Substitutions in a minibinder against an aryl-sulfate sulfotransferase

The target, aryl-sulfate sulfotransferase from Oecophyllibacter saccharovorans: MNSLPTTSSGLRKRSISLSGHRTSIALEPEFWAVLEEMAQHQQQALAALVTSLDRQRLPTQPLSSLLRLAALRHLRAQQLPSEQLS

The starting design, a 71-residue helical minibinder: MIDEEFYEKFLKRFAKFLGLDPESLSREDWSELEEIFELLVKNGYRRLFYALFNDEELAEEFEAYIEARRS

Computed backbone of the complex, before any changes:
């Protein structure tokens, strides 16, 4: 049950409400999982997280690419040595 | 350190996949990408790695790279 059959693209589309209109975003399931974890960590709904990131987006950067980078930076931040949680 | 062949095949594709232009990245940007890349490899996030590339030849080269790092 760990692997989902993917389409030939390997992308999963989700409809996200941004600034009062729906936007369709296609990302790999693994990236969706990280973004959901990131939203939970910040105690936000996924749509709210995406909206806040979109506000920071440069016009030349696709939204999907911004979200992938944000997810990866979240993973990196979680791997930084912290004064250890027991 | 990542060798030059690995950089050409993986880090450039990684940057492009993230929507970044390899020609415009600074040394600091490349250092960040390299850290993230190594972190994914070391911490067993291989499925995320395969999702980034979705290319069987690159997956085979990636597996060879990982095997070579084992002692």
């Amino acid at each position: 049950m760990n692997s989902l059959p993917t389409t030939s693209s390997g992308l999963r589309k989700r409809s996200i409400s941004l600034s009062g209109h729906r936007t369709s975003i296609a990302l790999e399931p693994e990236f969706w999982a990280v973004l959901e974890e990131m939203a939970q960590h910040q105690q936000q709904a996924l749509a709210a997280l995406v909206t806040s990131l979109d506000r920071q987006r440069l016009p030349t950067q696709p939204l999907s690419s911004l979200l992938r980078l944000a997810a990866l930076r979240h993973l990196r931040a979680q791997q930084l040595p912290s004064e250890q949680l027991s | 350190m990542i060798d030059e062949e690995f950089y050409e095949k993986f880090l450039k594709r990684f940057a492009k996949f993230l929507g970044l232009d390899p020609e415009s990245l600074s040394r600091e940007d490349w250092s960040e990408l390299e850290e993230i890349f190594e972190l994914l490899v070391k911490n067993g996030y291989r499925r995320l790695f395969y999702a980034l590339f979705n290319d069987e030849e690159l997956a085979e080269e990636f597996e060879a790279y990982i095997e070579a790092r084992r002692s």

The site was a largely helical surface where target F31, L69, L72 and L75 formed a hydrophobic patch, with R68, R73 and R76 alongside. Binder helix 1 presented F14, F17 and L18 to it, while helix 2 supplied I36, L39, L40 and two acids, E32 and E35. Binder Y45, in the following loop, met target L75 and Q79, and L48 and A51 of helix 3 covered target E28, E30 and F31. All structures and binding outcomes described here were computed by a prediction model, not measured.

Round 1. L18S/L40M was predicted to bind worse than the starting design, which remained the template, meaning the best design so far. Binder L18 had lain against target R68, L69 and L72, and binder L40 against L72 as well. The variant could not be placed reliably on the target. Serine probably left the hydrophobic patch poorly covered, although the methionine may have contributed.

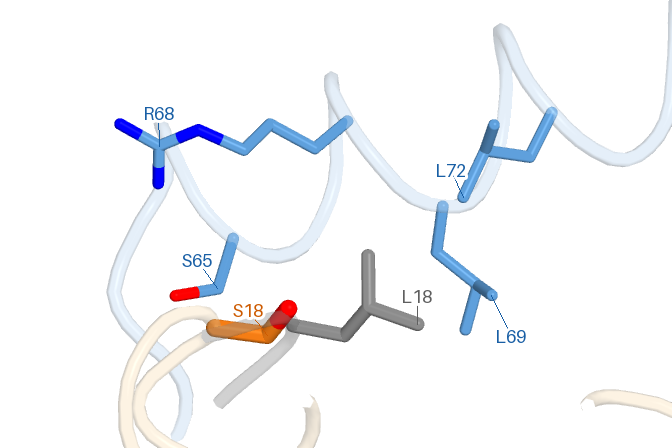
L18S beside target S65, R68, L69 and L72, with the old side chain in gray, the new one in orange and target residues in blue. In every panel, a dashed line is a polar contact in that particular model; the text goes by what most predictions agree on, which may be fewer bonds.

Round 2. E32H/L52A was predicted to be deleterious and was dropped. Binder E32 had formed salt bridges with target R73 and R76, whereas L52, on binder helix 3, had no consistent partner. No dependable binding mode emerged. A mostly neutral histidine is a poor replacement for a carboxylate beside two arginines, which may explain the loss, but alanine could also have loosened the binder's fold.

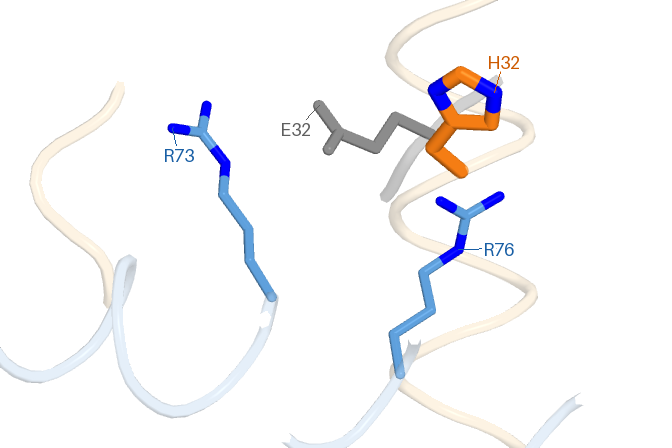
E32H with target R73 and R76.

Round 3. R47Q/L52Y was predicted to be neutral, and the template stood. On binder helix 3, residue 47 only grazed target E30, whether arginine or glutamine, and residue 52 made no lasting contact as leucine or tyrosine. Both seemed peripheral in this arrangement.

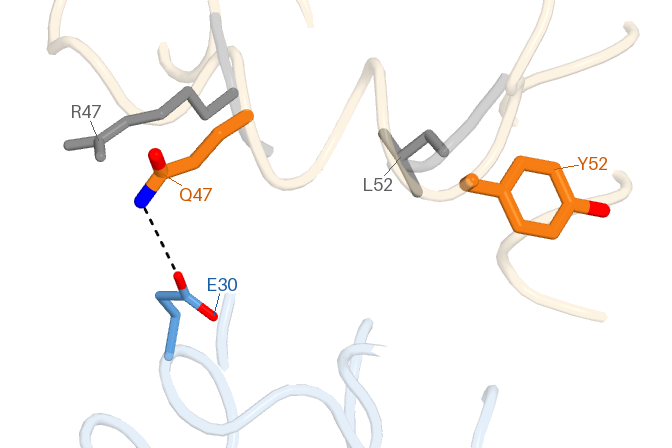
R47Q/L52Y with target E30, the old binder superimposed on the new pose.

Round 4. I36L/N43R gave a predicted gain and became the template. Binder L36 kept the isoleucine's contacts with target L72 and R76 and also reached R73. In the binder loop, R43 brushed target L75 as well as Q79. Binder E32, L39 and Y45 gained packing against target R76, L75 and V34, respectively, while binder L40 left target L72. Leucine favors a helix and branches farther from the backbone, so it may have seated helix 2 better, though neither substitution was tested alone.

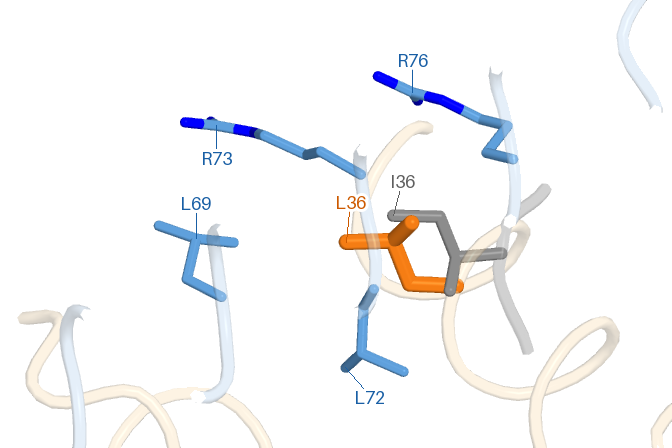
I36L among target L69, L72, R73 and R76.

Round 5. E32Q/L39H was computed to be strongly unfavorable and was discarded. Binder E32 had paired with target R73 and R76, and binder L39 had rested on target L75, R76 and Q79. The variant's position was uncertain. Removing a charge and making a hydrophobic contact more polar plausibly weakened helix 2's hold at two points.

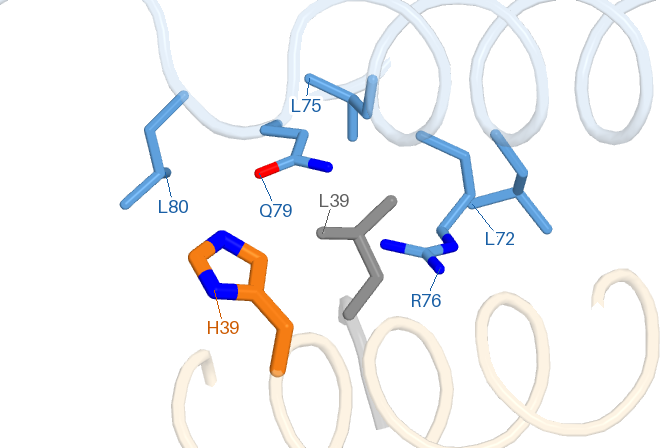
L39H with target L72, L75, R76, Q79 and L80.

Round 6. L36V/R70L brought a large predicted loss, leaving the template unchanged. Binder L36 had spanned target L72, R73 and R76, while R70, on binder helix 4, had no regular contact. With no reliable complex to inspect, the likelier explanation was that the short, beta-branched valine could not fill the leucine's space, but an effect of R70L was not excluded.

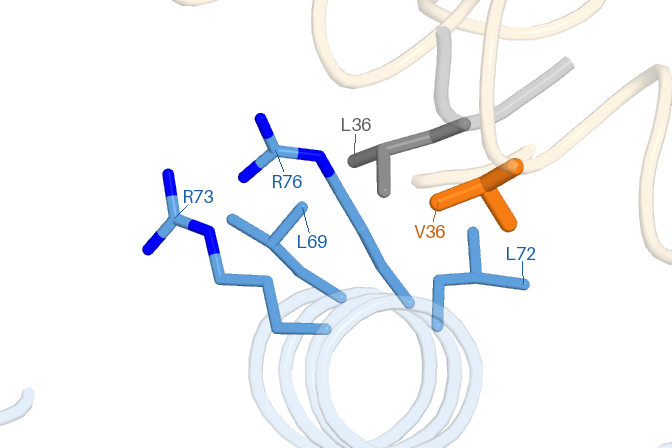
L36V facing target L69, L72, R73 and R76.

Round 7. E32R/E35A was predicted to be severely damaging and was not kept. It removed both binder acids that had paired with target R76, one of which also held R73, and the variant found no convincing placement. Arginine at binder position 32 would presumably add repulsion to the loss of those salt bridges.

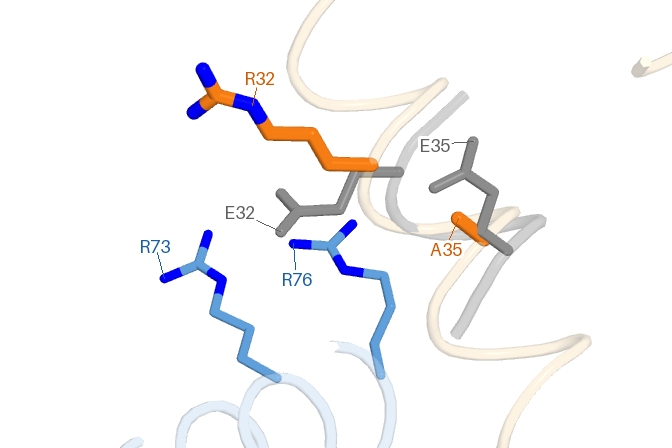
E32R/E35A with target R73 and R76, the variant overlaid on the earlier design's pose.

Round 8. L39T/L48Y was predicted to be tolerated, with no gain to carry forward. Binder T39 still met target L75 and R76 but no longer Q79. Binder Y48 stayed against target E28 and E30, giving up F31 and forming a hydrogen bond to E30. The new polar contact may have offset the lost hydrophobic one.

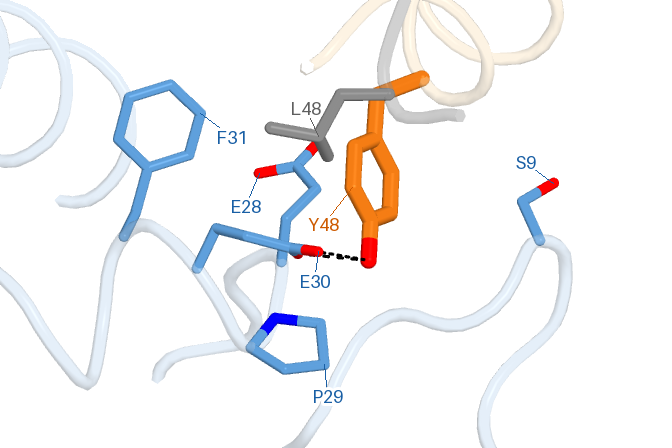
L48Y near target S9, E28, P29, E30 and F31.

Round 9. F6E was predicted to bind far better and became the template. Neither side chain at this helix 1 position consistently touched the target, so direct contacts did not explain the result. Elsewhere, binder A51 and L52 gained contacts with target E28 and F31, respectively, while binder F17, Y45 and R47 lost theirs with target F31, V34 and E30. The effect was probably indirect, perhaps through shifted helices or a more negative binder facing an arginine-rich site.

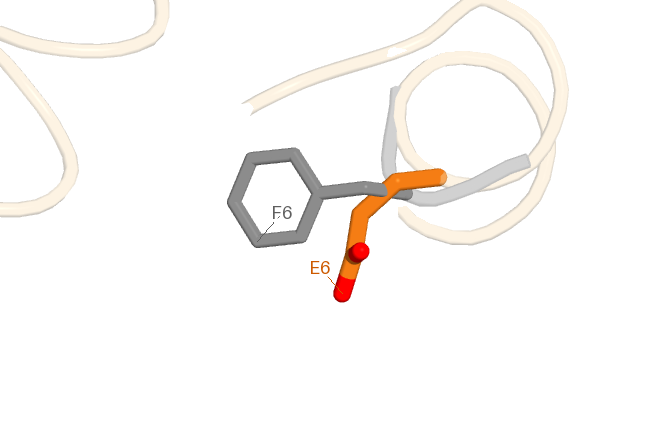
F6E, with no target residue near enough to be drawn.

Round 10. R47K/L52I was predicted to be beneficial and was adopted. Where binder R47 had only skimmed target E30, K47 lay against target E83 and made a backbone hydrogen bond to it. Binder I52 preserved the leucine's contact with target F31, and binder F17 returned to that ring. The added attachment at target E83 and fuller cover of F31 could both have helped, and the credit belonged to the pair.

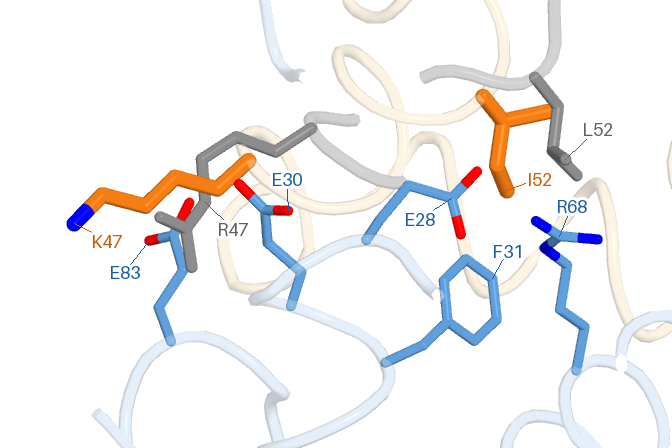
R47K/L52I with target E28, E30, F31, R68 and E83.

Round 11. E60D was computed to be neutral and was not retained. This position on binder helix 4 had no persistent target contact with either acid. Binder E32 lost its packing against target R76, at no evident cost.

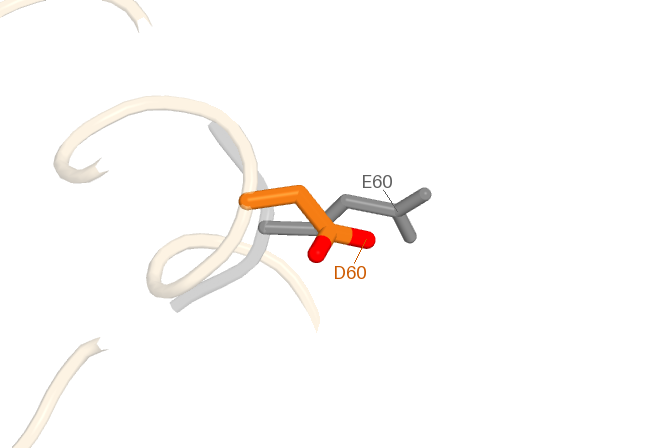
E60D, with no target residue within drawing range.

Round 12. L36Q/L48D was predicted to bind far worse, so the template stayed. Binder L36 had contacted target L72 and R76, and binder L48 target E30, F31 and S82. The variant had no well-defined binding mode. Polar groups are costly to bury against leucine and phenylalanine, and the aspartate may also have been repelled by target E30.

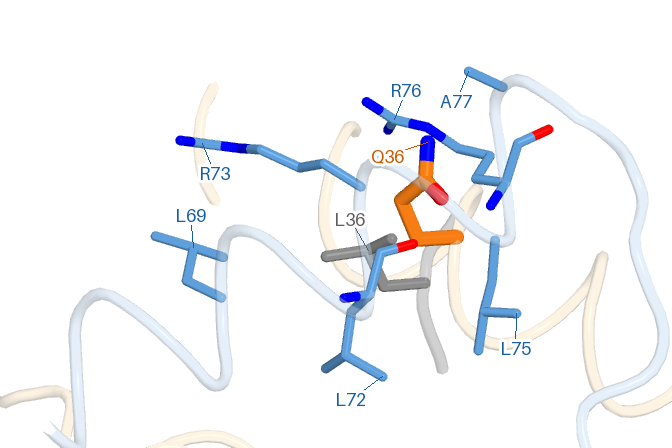
L36Q with target L69, L72, R73, L75, R76 and A77, the variant overlaid on the earlier design's pose.

Round 13. K9E was predicted to be neutral and was set aside. Neither residue engaged the target from this position on binder helix 1. The result argued against the idea that simply adding negative charge was enough.

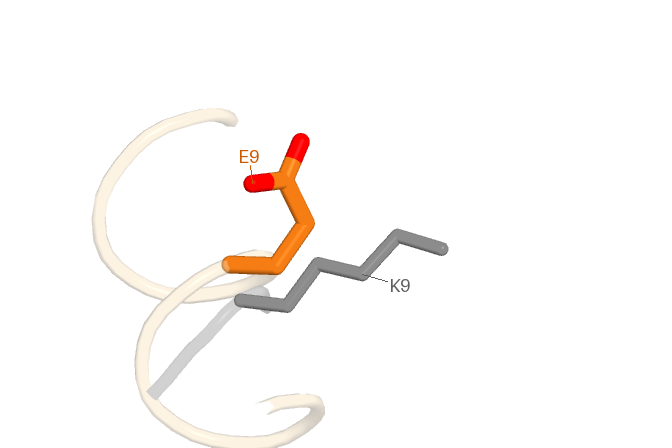
K9E, with no target residue close enough to show.

Round 14. E8R/L39M was predicted to be advantageous and became the template. Residue 8, on binder helix 1, had no stable contact before or after, and binder M39 met target L75 and R76 just as leucine had. Target R76 gained packing from binder E35 while losing its packing and salt bridge with binder E32. The flexible methionine may have fitted this surface better, but the contacts did not settle which substitution mattered.

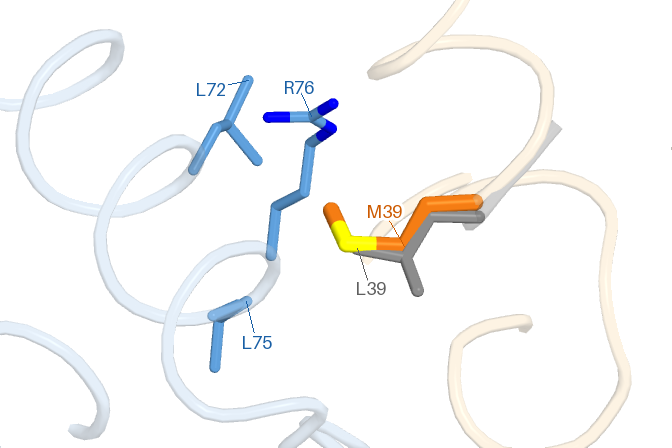
L39M beside target L72, L75 and R76.

Round 15. L20F was computed to be unfavorable and was dropped. In a binder loop, L20 had made glancing contact with target Q61, whereas the phenylalanine lay on target L69. Binder E32 regained its salt bridge to target R76, but binder E35 lost packing there, and binder G44 lost its hydrogen bonds to target S82. Accommodating the ring may have displaced the binder enough to disturb the other loop.

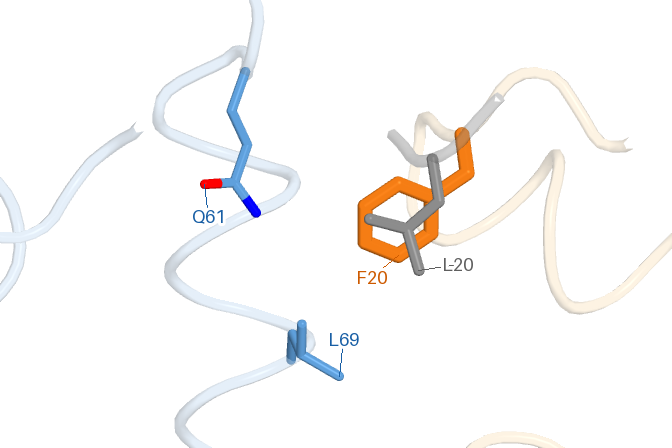
L20F with target Q61 and L69.

Round 16. L18Y produced a large predicted loss and was rejected. Like leucine, the tyrosine contacted target R68, L69 and L72 and kept a backbone hydrogen bond to Q61. Binder F17 left target F31 and gained a backbone hydrogen bond to target S65, and helix 2 picked up some packing. These changes did not account for the size of the loss, though a bulky ring with a hydroxyl may fit poorly where leucine sat.

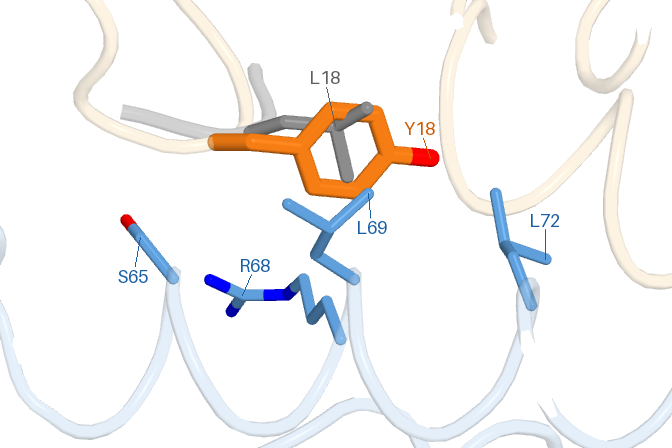
L18Y among target S65, R68, L69 and L72.

Round 17. E35D/F49M was predicted to be deleterious, and the template was kept. Binder D35 still touched target R76 but lost the salt bridge, presumably because aspartate is one methylene shorter. Residue 49, on binder helix 3, had no regular target contact in either form, yet nearby G44 and R46 lost backbone hydrogen bonds to the target's S82–E83 segment. Either substitution could have been responsible.

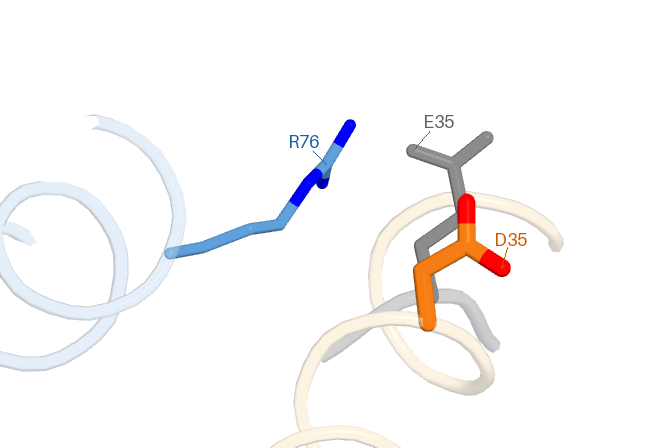
E35D with target R76.

The best design overall came from round 14, carried F6E/E8R/I36L/L39M/N43R/R47K/L52I, and was predicted to bind far better than the start, with a confidently modelled interface.

Its sequence: MIDEEEYRKFLKRFAKFLGLDPESLSREDWSELEELFEMLVKRGYRKLFYAIFNDEELAEEFEAYIEARRS

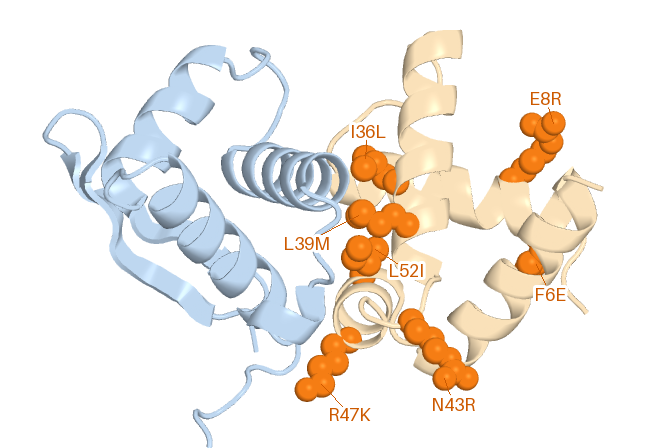
The final complex, with the target in pale blue, the binder in pale orange and side chains that differ from the start as orange spheres.

The predictions favored a hydrophobic center bordered by acids. Binder F14, L18, L36, L40 and L48 gathered around target L72, and binder F17, L48 and I52 covered target F31. Leucine was the preferred residue at binder positions 18 and 36. Position 39, over target L75 and R76, ended as methionine but also accepted leucine or, alongside L48Y, threonine. Glutamates at binder positions 32 and 35 supplied the charge and reach for target R73 and R76. Binder residues 44 to 47, ending in lysine, held target L80 to E83 largely through backbone hydrogen bonds, and glutamate was strongly favored over phenylalanine at binder position 6 despite having no steady contact.

The clearest thing to avoid was tyrosine at binder position 18, followed by phenylalanine at 20. On the less direct evidence of paired substitutions, the predictions also disfavored neutralizing, reversing or shortening the two interface glutamates, and placing serine at 18, valine or glutamine at 36, histidine at 39 or aspartate at 48.